User: A tryptophan sits in a strand at this site on an NTP pyrophosphohydrolase from Bacilli. What does a 72-residue minibinder meet around it?

Target: MADYIKMIRGLVGHTPIILNTAAGVVLNAEHEVLLNLRADTHNWSLPGGFLEYGETYAQACVREVKEDSGLEVEVVRLLATFDEGTVAYPNGDVAQTITQLFLTKPVGGNLLETKTNETLALEYFPFSQLPPLLNKQTEEMLKFAEKNA

Starting binder: SGGLGSDDEAEYRAMLLAQLYEMTAEAEEAYKFFMDQKENNPKPTEKKLQIFKDAWLQSLQDIAELKAKYLD

The predicted pose of the binder on its target:
Amino acid sequence: MADYIKMIRGLVGHTPIILNTAAGVVLNAEHEVLLNLRADTHNWSLPGGFLEYGETYAQACVREVKEDSGLEVEVVRLLATFDEGTVAYPNGDVAQTITQLFLTKPVGGNLLETKTNETLALEYFPFSQLPPLLNKQTEEMLKFAEKNA
Amino acid sequence: SGGLGSDDEAEYRAMLLAQLYEMTAEAEEAYKFFMDQKENNPKPTEKKLQIFKDAWLQSLQDIAELKAKYLD
């Protein structure tokens, strides 16, 4: 859990803020993409999340892929930066999200077999048969990954 | 809702209704995805189909919970 967001919200309340995120593309041998069903939103997304203070985007990507999926990955390359995302929460919090999307490769670990407090399900999907996704930014990232990964 | 003024209360209600609209559309998409996968060739495993069904059912529960918390 990111202590930075709690701290900053304690200082600024509901004032709009800008948050940095990283997401990882993990492909299997069939060129299917790993998605997780998020416990907080109950929508499918790429493994990923917010940077902690002191992390690079690549470090955050590796950490979040491990946390969300159980897989240990290495970053292969940055695919793109997506900076037009916004998120609004029922409590009145608003943020712009800036996401760096990385191509990754598995180097260890094992897919989580049971749900956790953060991940309800993990599955590989062909790009032609994606499930309902978290938001427009996730859709844009997956379209980009389909063409460039 | 305690702690909201009348202008803030109207804004909060509008945000809630927009959220419910979006969640309803998402539940419809989850249902369509489940049904499309159920009819797919080759058919997904029963385990995968149950995951997709549960995702749809969870979206319906999320809608019901939001309604119960904020509109009743």
């Amino acid at each position: 859990m990111a202590d930075y967001i709690k701290m900053i919200r304690g200082l600024v309340g509901h004032t709009p803020i800008i948050l940095n995120t990283a997401a990882g593309v993990v492909l299997n041998a069939e060129h299917e993409v790993l998605l997780n069903l998020r416990a907080d939103t109950h929508n499918w997304s790429l493994p990923g999340g917010f940077l902690e203070y002191g992390e690079t985007y690549a470090q955050a990507c590796v950490r979040e892929v491990k946390e969300d999926s159980g897989l240990e990955v290495e970053v292969v390359r940055l695919l793109a930066t997506f900076d037009e995302g916004t998120v609004a929460y029922p409590n009145g919090d608003v943020a712009q999200t800036i996401t760096q999307l990385f191509l990754t490769k598995p180097v260890g670990g094992n897919l989580l077999e049971t749900k956790t407090n953060e991940t309800l399900a993990l599955e590989y999907f062909p790009f032609s048969q994606l499930p309902p996704l978290l938001n427009k930014q996730t859709e844009e990232m997956l379209k980009f990954a389909e063409k460039n990964a | 809702s305690g702690g909201l003024g009348s202008d803030d209360e109207a804004e909060y209600r509008a945000m809630l209704l927009a959220q419910l609209y979006e969640m309803t559309a998402e539940a419809e998409e989850a249902y369509k995805f489940f049904m499309d996968q159920k009819e797919n060739n080759p058919k997904p495993t029963e385990k995968k189909l149950q995951i997709f069904k549960d995702a749809w059912l969870q979206s319906l529960q999320d809608i019901a919970e939001l309604k119960a918390k904020y509109l009743d």

Expert: That is the target's W44. The site includes other strand residues, such as H42, E123 and F125, and loops carrying P90, P131 and P132. The binder lays two helices against them. Every structure and outcome here is a computational prediction, untested by experiment.

User: What does E26N do to the binder?

Expert: E26, on helix 1, only grazes the target's N43. Computed binding goes up, and this mutant becomes the incumbent, the best design so far and the base for further mutations. N26 still just brushes N43, while the binder's I51 gains packing on the target's A121. Removing a negative charge may help, but the contacts offer no clear explanation.

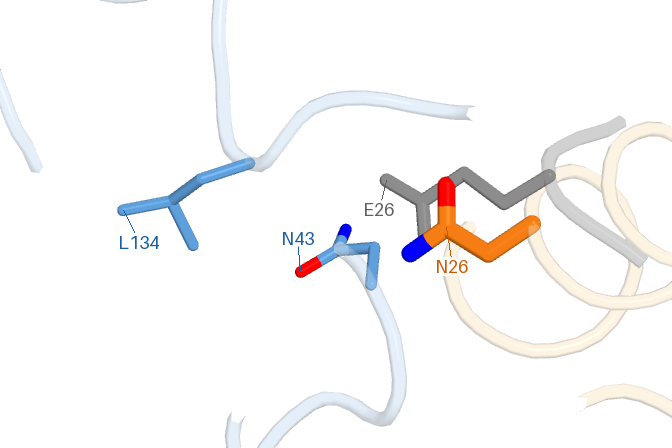
E26N is shown near target N43 and L134, with the old side chain gray, the new one orange and target residues blue. Throughout, dashed lines are the polar contacts of just the one model drawn; only those that persist from model to model count as bonds in the text.

User: And Q19M+S59N?

Expert: Q19 on helix 1 rests against the target's P90, and S59 on helix 2 against its H42. Predicted affinity is about unchanged, so the incumbent stays. Both replacements keep those partners. Gains elsewhere, including a salt bridge from binder K48 to target E123, may offset packing lost by the binder's I51 and F52.

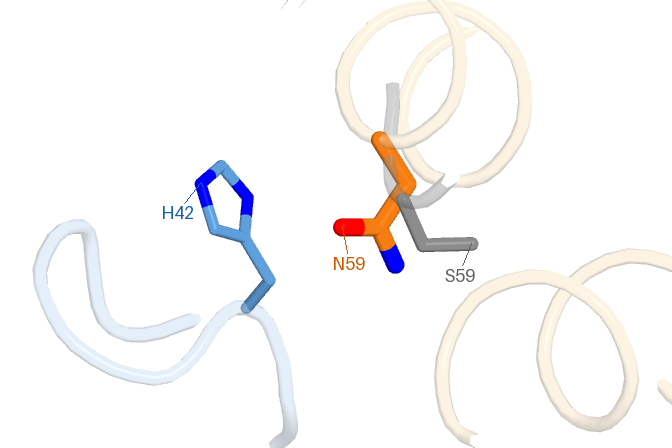
S59N is shown beside target H42.

User: What about S1L?

Expert: S1, in the loop that begins the binder, has no lasting contact with the target. The mutation is predicted to be harmless but is not kept. Leucine finds no steady partner either, which probably explains the indifference.

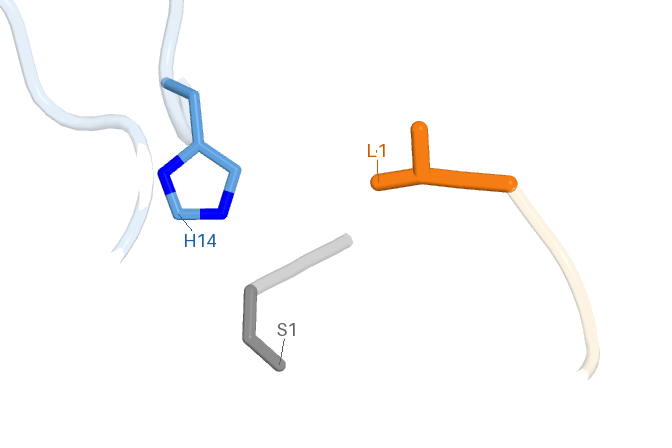
S1L appears with target H14, the old binder overlaid on the new pose.

User: How does S1T+E29D fare?

Expert: S1 is free of the target, while E29 on helix 1 leans on target P132. Computed binding holds level, and the incumbent remains. T1 stays unengaged and D29 still reaches the proline, so a shorter acid apparently suffices.

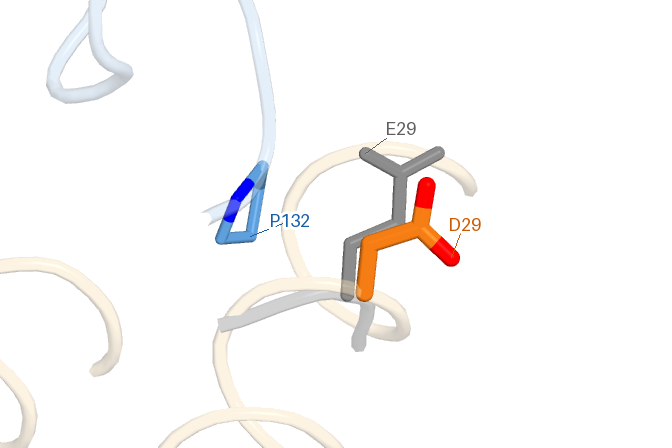
E29D is drawn next to target P132.

User: What happens with F33N+S59Q?

Expert: F33 on helix 1 nestles among the target's F125, L130, P131 and P132, and S59 touches its H42. Predicted affinity decreases sharply, and the binder cannot be placed reliably. A small polar amide is plausibly a poor substitute for a ring on that hydrophobic patch, though S59Q may share the blame.

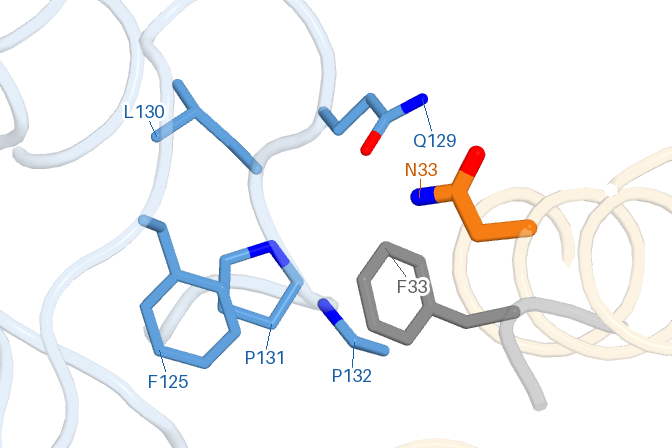
F33N is shown among target F125, Q129, L130, P131 and P132.

User: And F33W+I51W?

Expert: F33 covers that same patch, and I51 on helix 2 lies against the target's W44, A121 and E123. The pair is predicted to be very harmful, leaving no trustworthy binding arrangement. Tryptophan is hydrophobic but may be too bulky at either position; the effects cannot be separated.

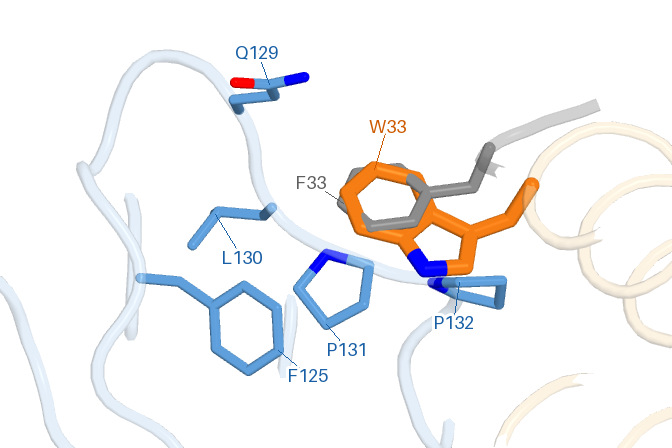
F33W appears with target F125 and Q129 through P132.

User: What does F33R+F52V give?

Expert: F33 sits on the target's F125 and nearby prolines, while F52 on helix 2 contacts its W44 and F125. Computed binding stays about the same, and neither mutation is carried forward. The binder shifts: R33 has no stable partner, and V52 touches target W44, F125 and P131. The binder's Y12 and Q19 gain hydrogen bonds to the target backbone at Y89 and A88, respectively, which may compensate for the lost ring contacts.

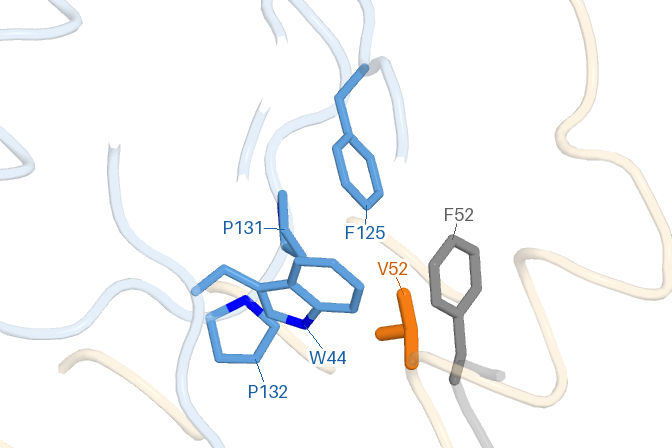
F52V is drawn with target W44, F125, P131 and P132.

User: How about E29P+N40I?

Expert: E29 lies on the target's P132, and N40, in a binder loop, skims target Q129. The modelled interface deteriorates badly. The binder sits differently, with P29 still on P132 and I40 making no steady contact. Proline lacks a backbone NH and may distort helix 1, although N40I could contribute.

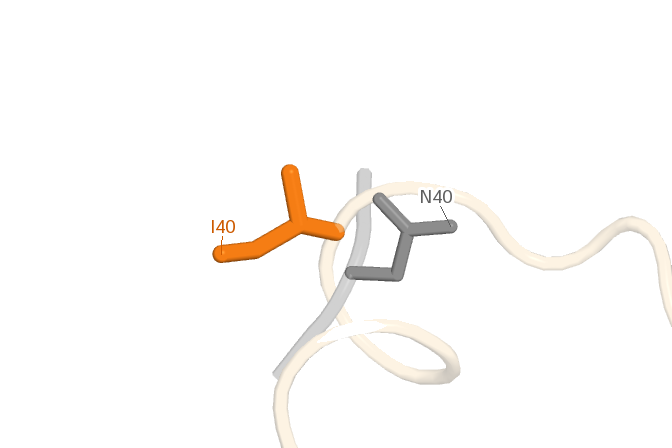
N40I is shown with the old binder overlaid on the new pose and no target residue near enough to draw.

User: What comes of K47H+K48Y?

Expert: Both are on helix 2. K47 has no regular partner, whereas K48 lies along the target's E123 and hydrogen-bonds to its backbone at Y124. Computed binding goes down steeply, with no dependable placement. Losing the positive side chain beside E123 is the likelier cause, but this pair cannot establish that.

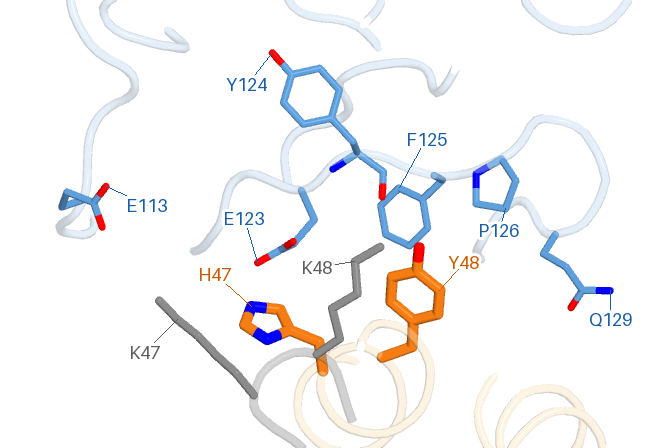
K47H+K48Y is overlaid on the earlier pose, near target residues including E123, Y124 and F125.

User: What does F33S+D62S do?

Expert: F33 covers the target's hydrophobic patch, and D62 on helix 2 hydrogen-bonds to its H42. Predicted affinity decreases greatly, and no reliable arrangement emerges. Serine may be too short for either job.

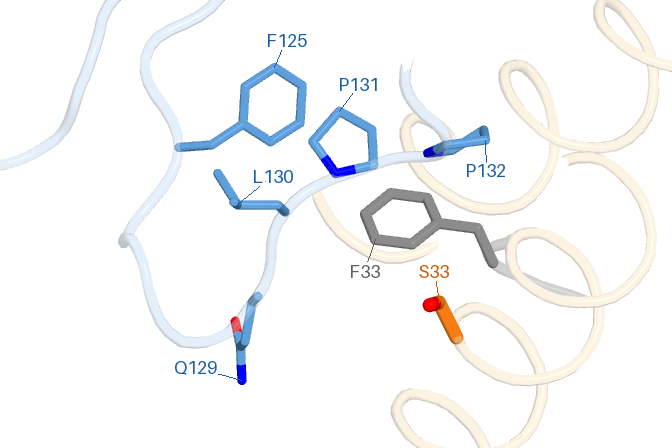
F33S is shown with target F125 and Q129 through P132.

User: What about S59E alone?

Expert: S59 rests on the target's H42. This mutation is predicted to be strongly harmful, so E26N is still the only one carried forward. Yet E59 keeps the contact with H42 and adds a hydrogen bond to it, and binder K48 gains a salt bridge to target E123. Meanwhile, binder I51 loses its packing on target A121 and E123. Similar changes at K48 and I51 are tolerated in the Q19M+S59N mutant, so the contacts don't explain the drop; glutamate's length or charge may fit poorly here.

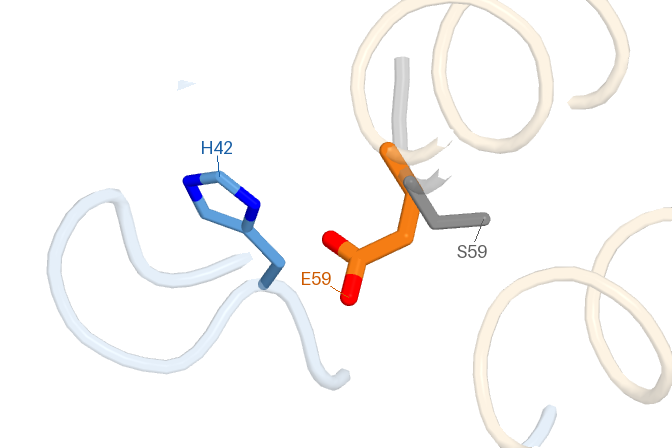
S59E appears beside target H42.

User: And K48T?

Expert: K48 touches the target's E123 and Y124 backbone. With threonine, computed binding goes far down, and the binder's position becomes uncertain. This isolates position 48: a short, neutral side chain probably lacks the reach and charge to engage the target's acid.

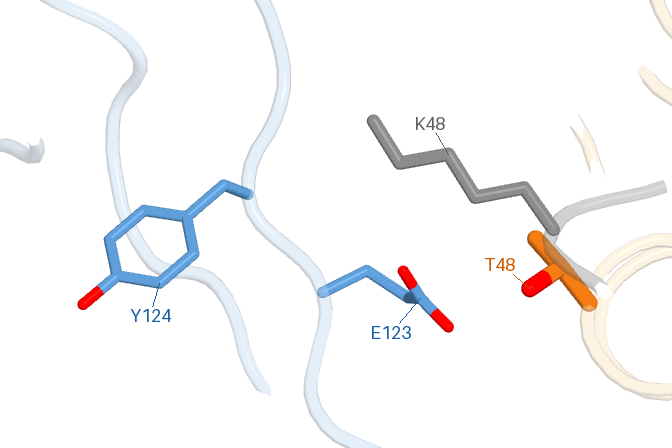
K48T is drawn with target E123 and Y124.

User: How does F33L+K48Y do?

Expert: F33 meets the target's F125 and proline-rich loop, and K48 its E123 and Y124. The modelled interface deteriorates severely, without a credible pose. Losing the lysine could account for that alone, so leucine's suitability at 33 remains open.

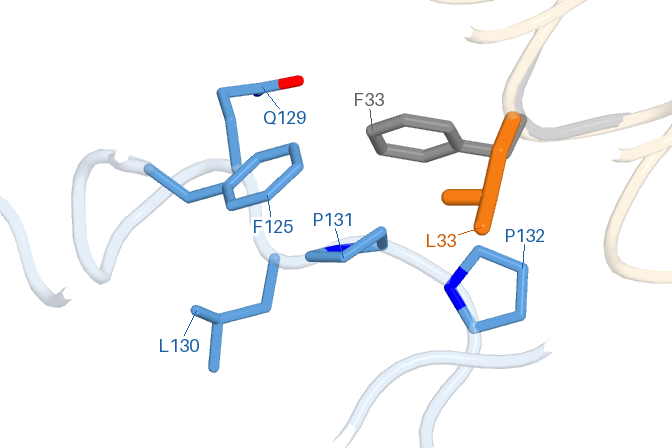
F33L is overlaid on the earlier pose, with target F125 and Q129 through P132.

User: What about K48R+A55Q?

Expert: K48 lies by the target's E123 and Y124, and A55 on helix 2 touches its L37. The pair is predicted to be harmless, and the incumbent stands. R48 keeps lysine's contacts, forms a salt bridge with E123 and reaches target F125. Q55 stays on L37 and hydrogen-bonds to target W44. Arginine presumably preserves the needed length and charge.

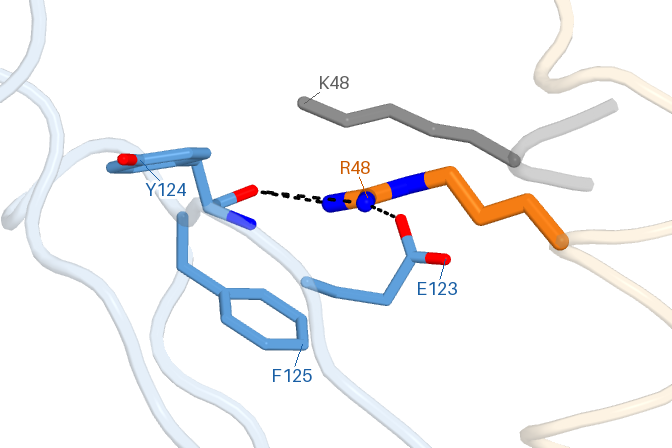
K48R is shown with target E123, Y124 and F125.

User: What happens with Q19M+F52Y?

Expert: Q19 contacts the target's P90, and F52 its W44 and F125. Predicted affinity increases, making this the incumbent. M19 spreads across target A88, Y89 and P90, and the binder's Y12 and M15 gain contacts nearby. Y52 keeps the aromatic packing and adds a hydrogen bond to target E123, although binder K48 loses its backbone bond. The new hydroxyl is a plausible contributor, but neither mutation is isolated.

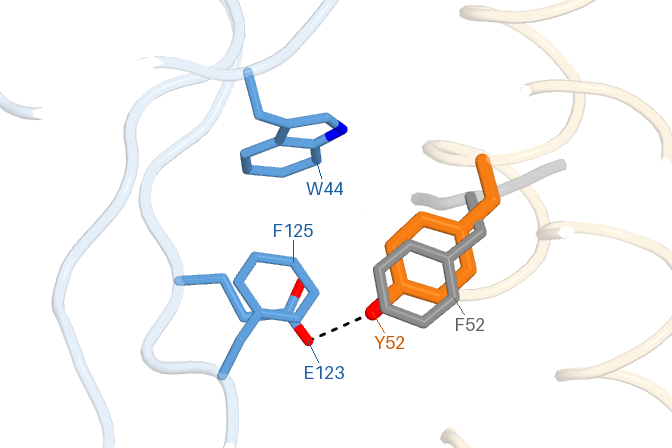
F52Y appears among target W44, E123 and F125.

User: And Y21E+A30N?

Expert: Both are on helix 1, where Y21 has no persistent target contact and A30 just reaches target P132. The modelled interface improves, and both mutations are kept. E21 remains unengaged, while N30 settles against P132 and hydrogen-bonds to the target's H42 backbone. Binder N26 gains a bond to the target's T41 backbone, and F33 loses touch with target L130. Amides pairing with the backbone may explain the gain, though Y21E could also matter.

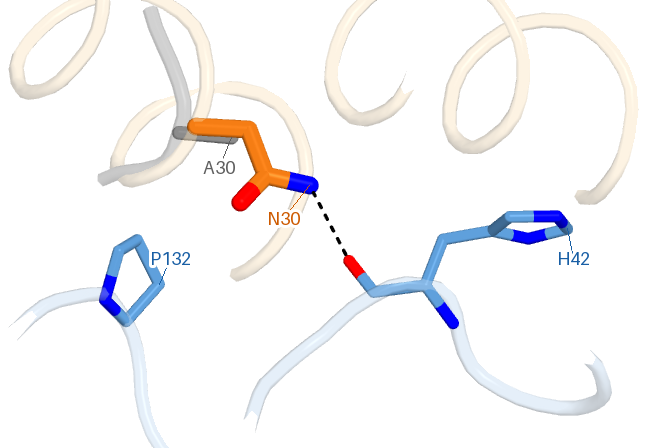
A30N is drawn with target H42 and P132.

User: Which design comes out best, and what does this target want?

Expert: The best carries Q19M+Y21E+E26N+A30N+F52Y, with computed binding far above the starting design's.

Final binder: SGGLGSDDEAEYRAMLLAMLEEMTANAEENYKFFMDQKENNPKPTEKKLQIYKDAWLQSLQDIAELKAKYLD

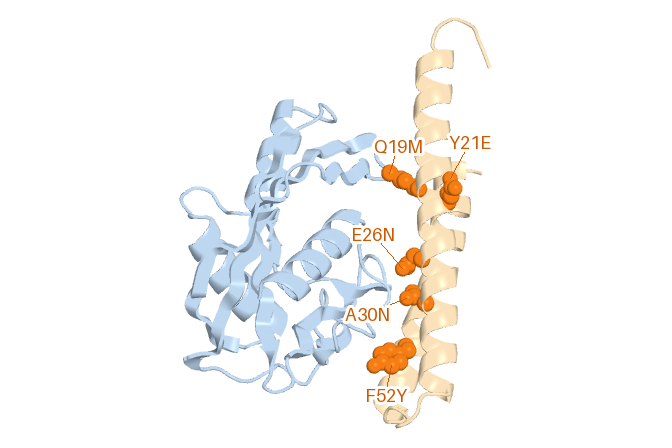
The final complex shows the target in pale blue, the binder in pale orange and side chains differing from the start as orange spheres.

The predictions favor a hydrophobic center: phenylalanine at binder position 33 on the target's F125, P131 and P132, with isoleucine at 51 and tyrosine at 52 against its W44. Position 48 suits a long positive side chain, lysine or arginine, beside target E123. Around these, the favored design has methionine at 19 over target A88 to P90, asparagines at 26 and 30 bonding to the target backbone, and aspartate at 62 on target H42.

They argue against threonine at 48 and glutamate at 59. From paired mutations, and so less firmly, they also discourage proline at 29 and replacing F33, which is tolerated only in a mutant whose pose shifts.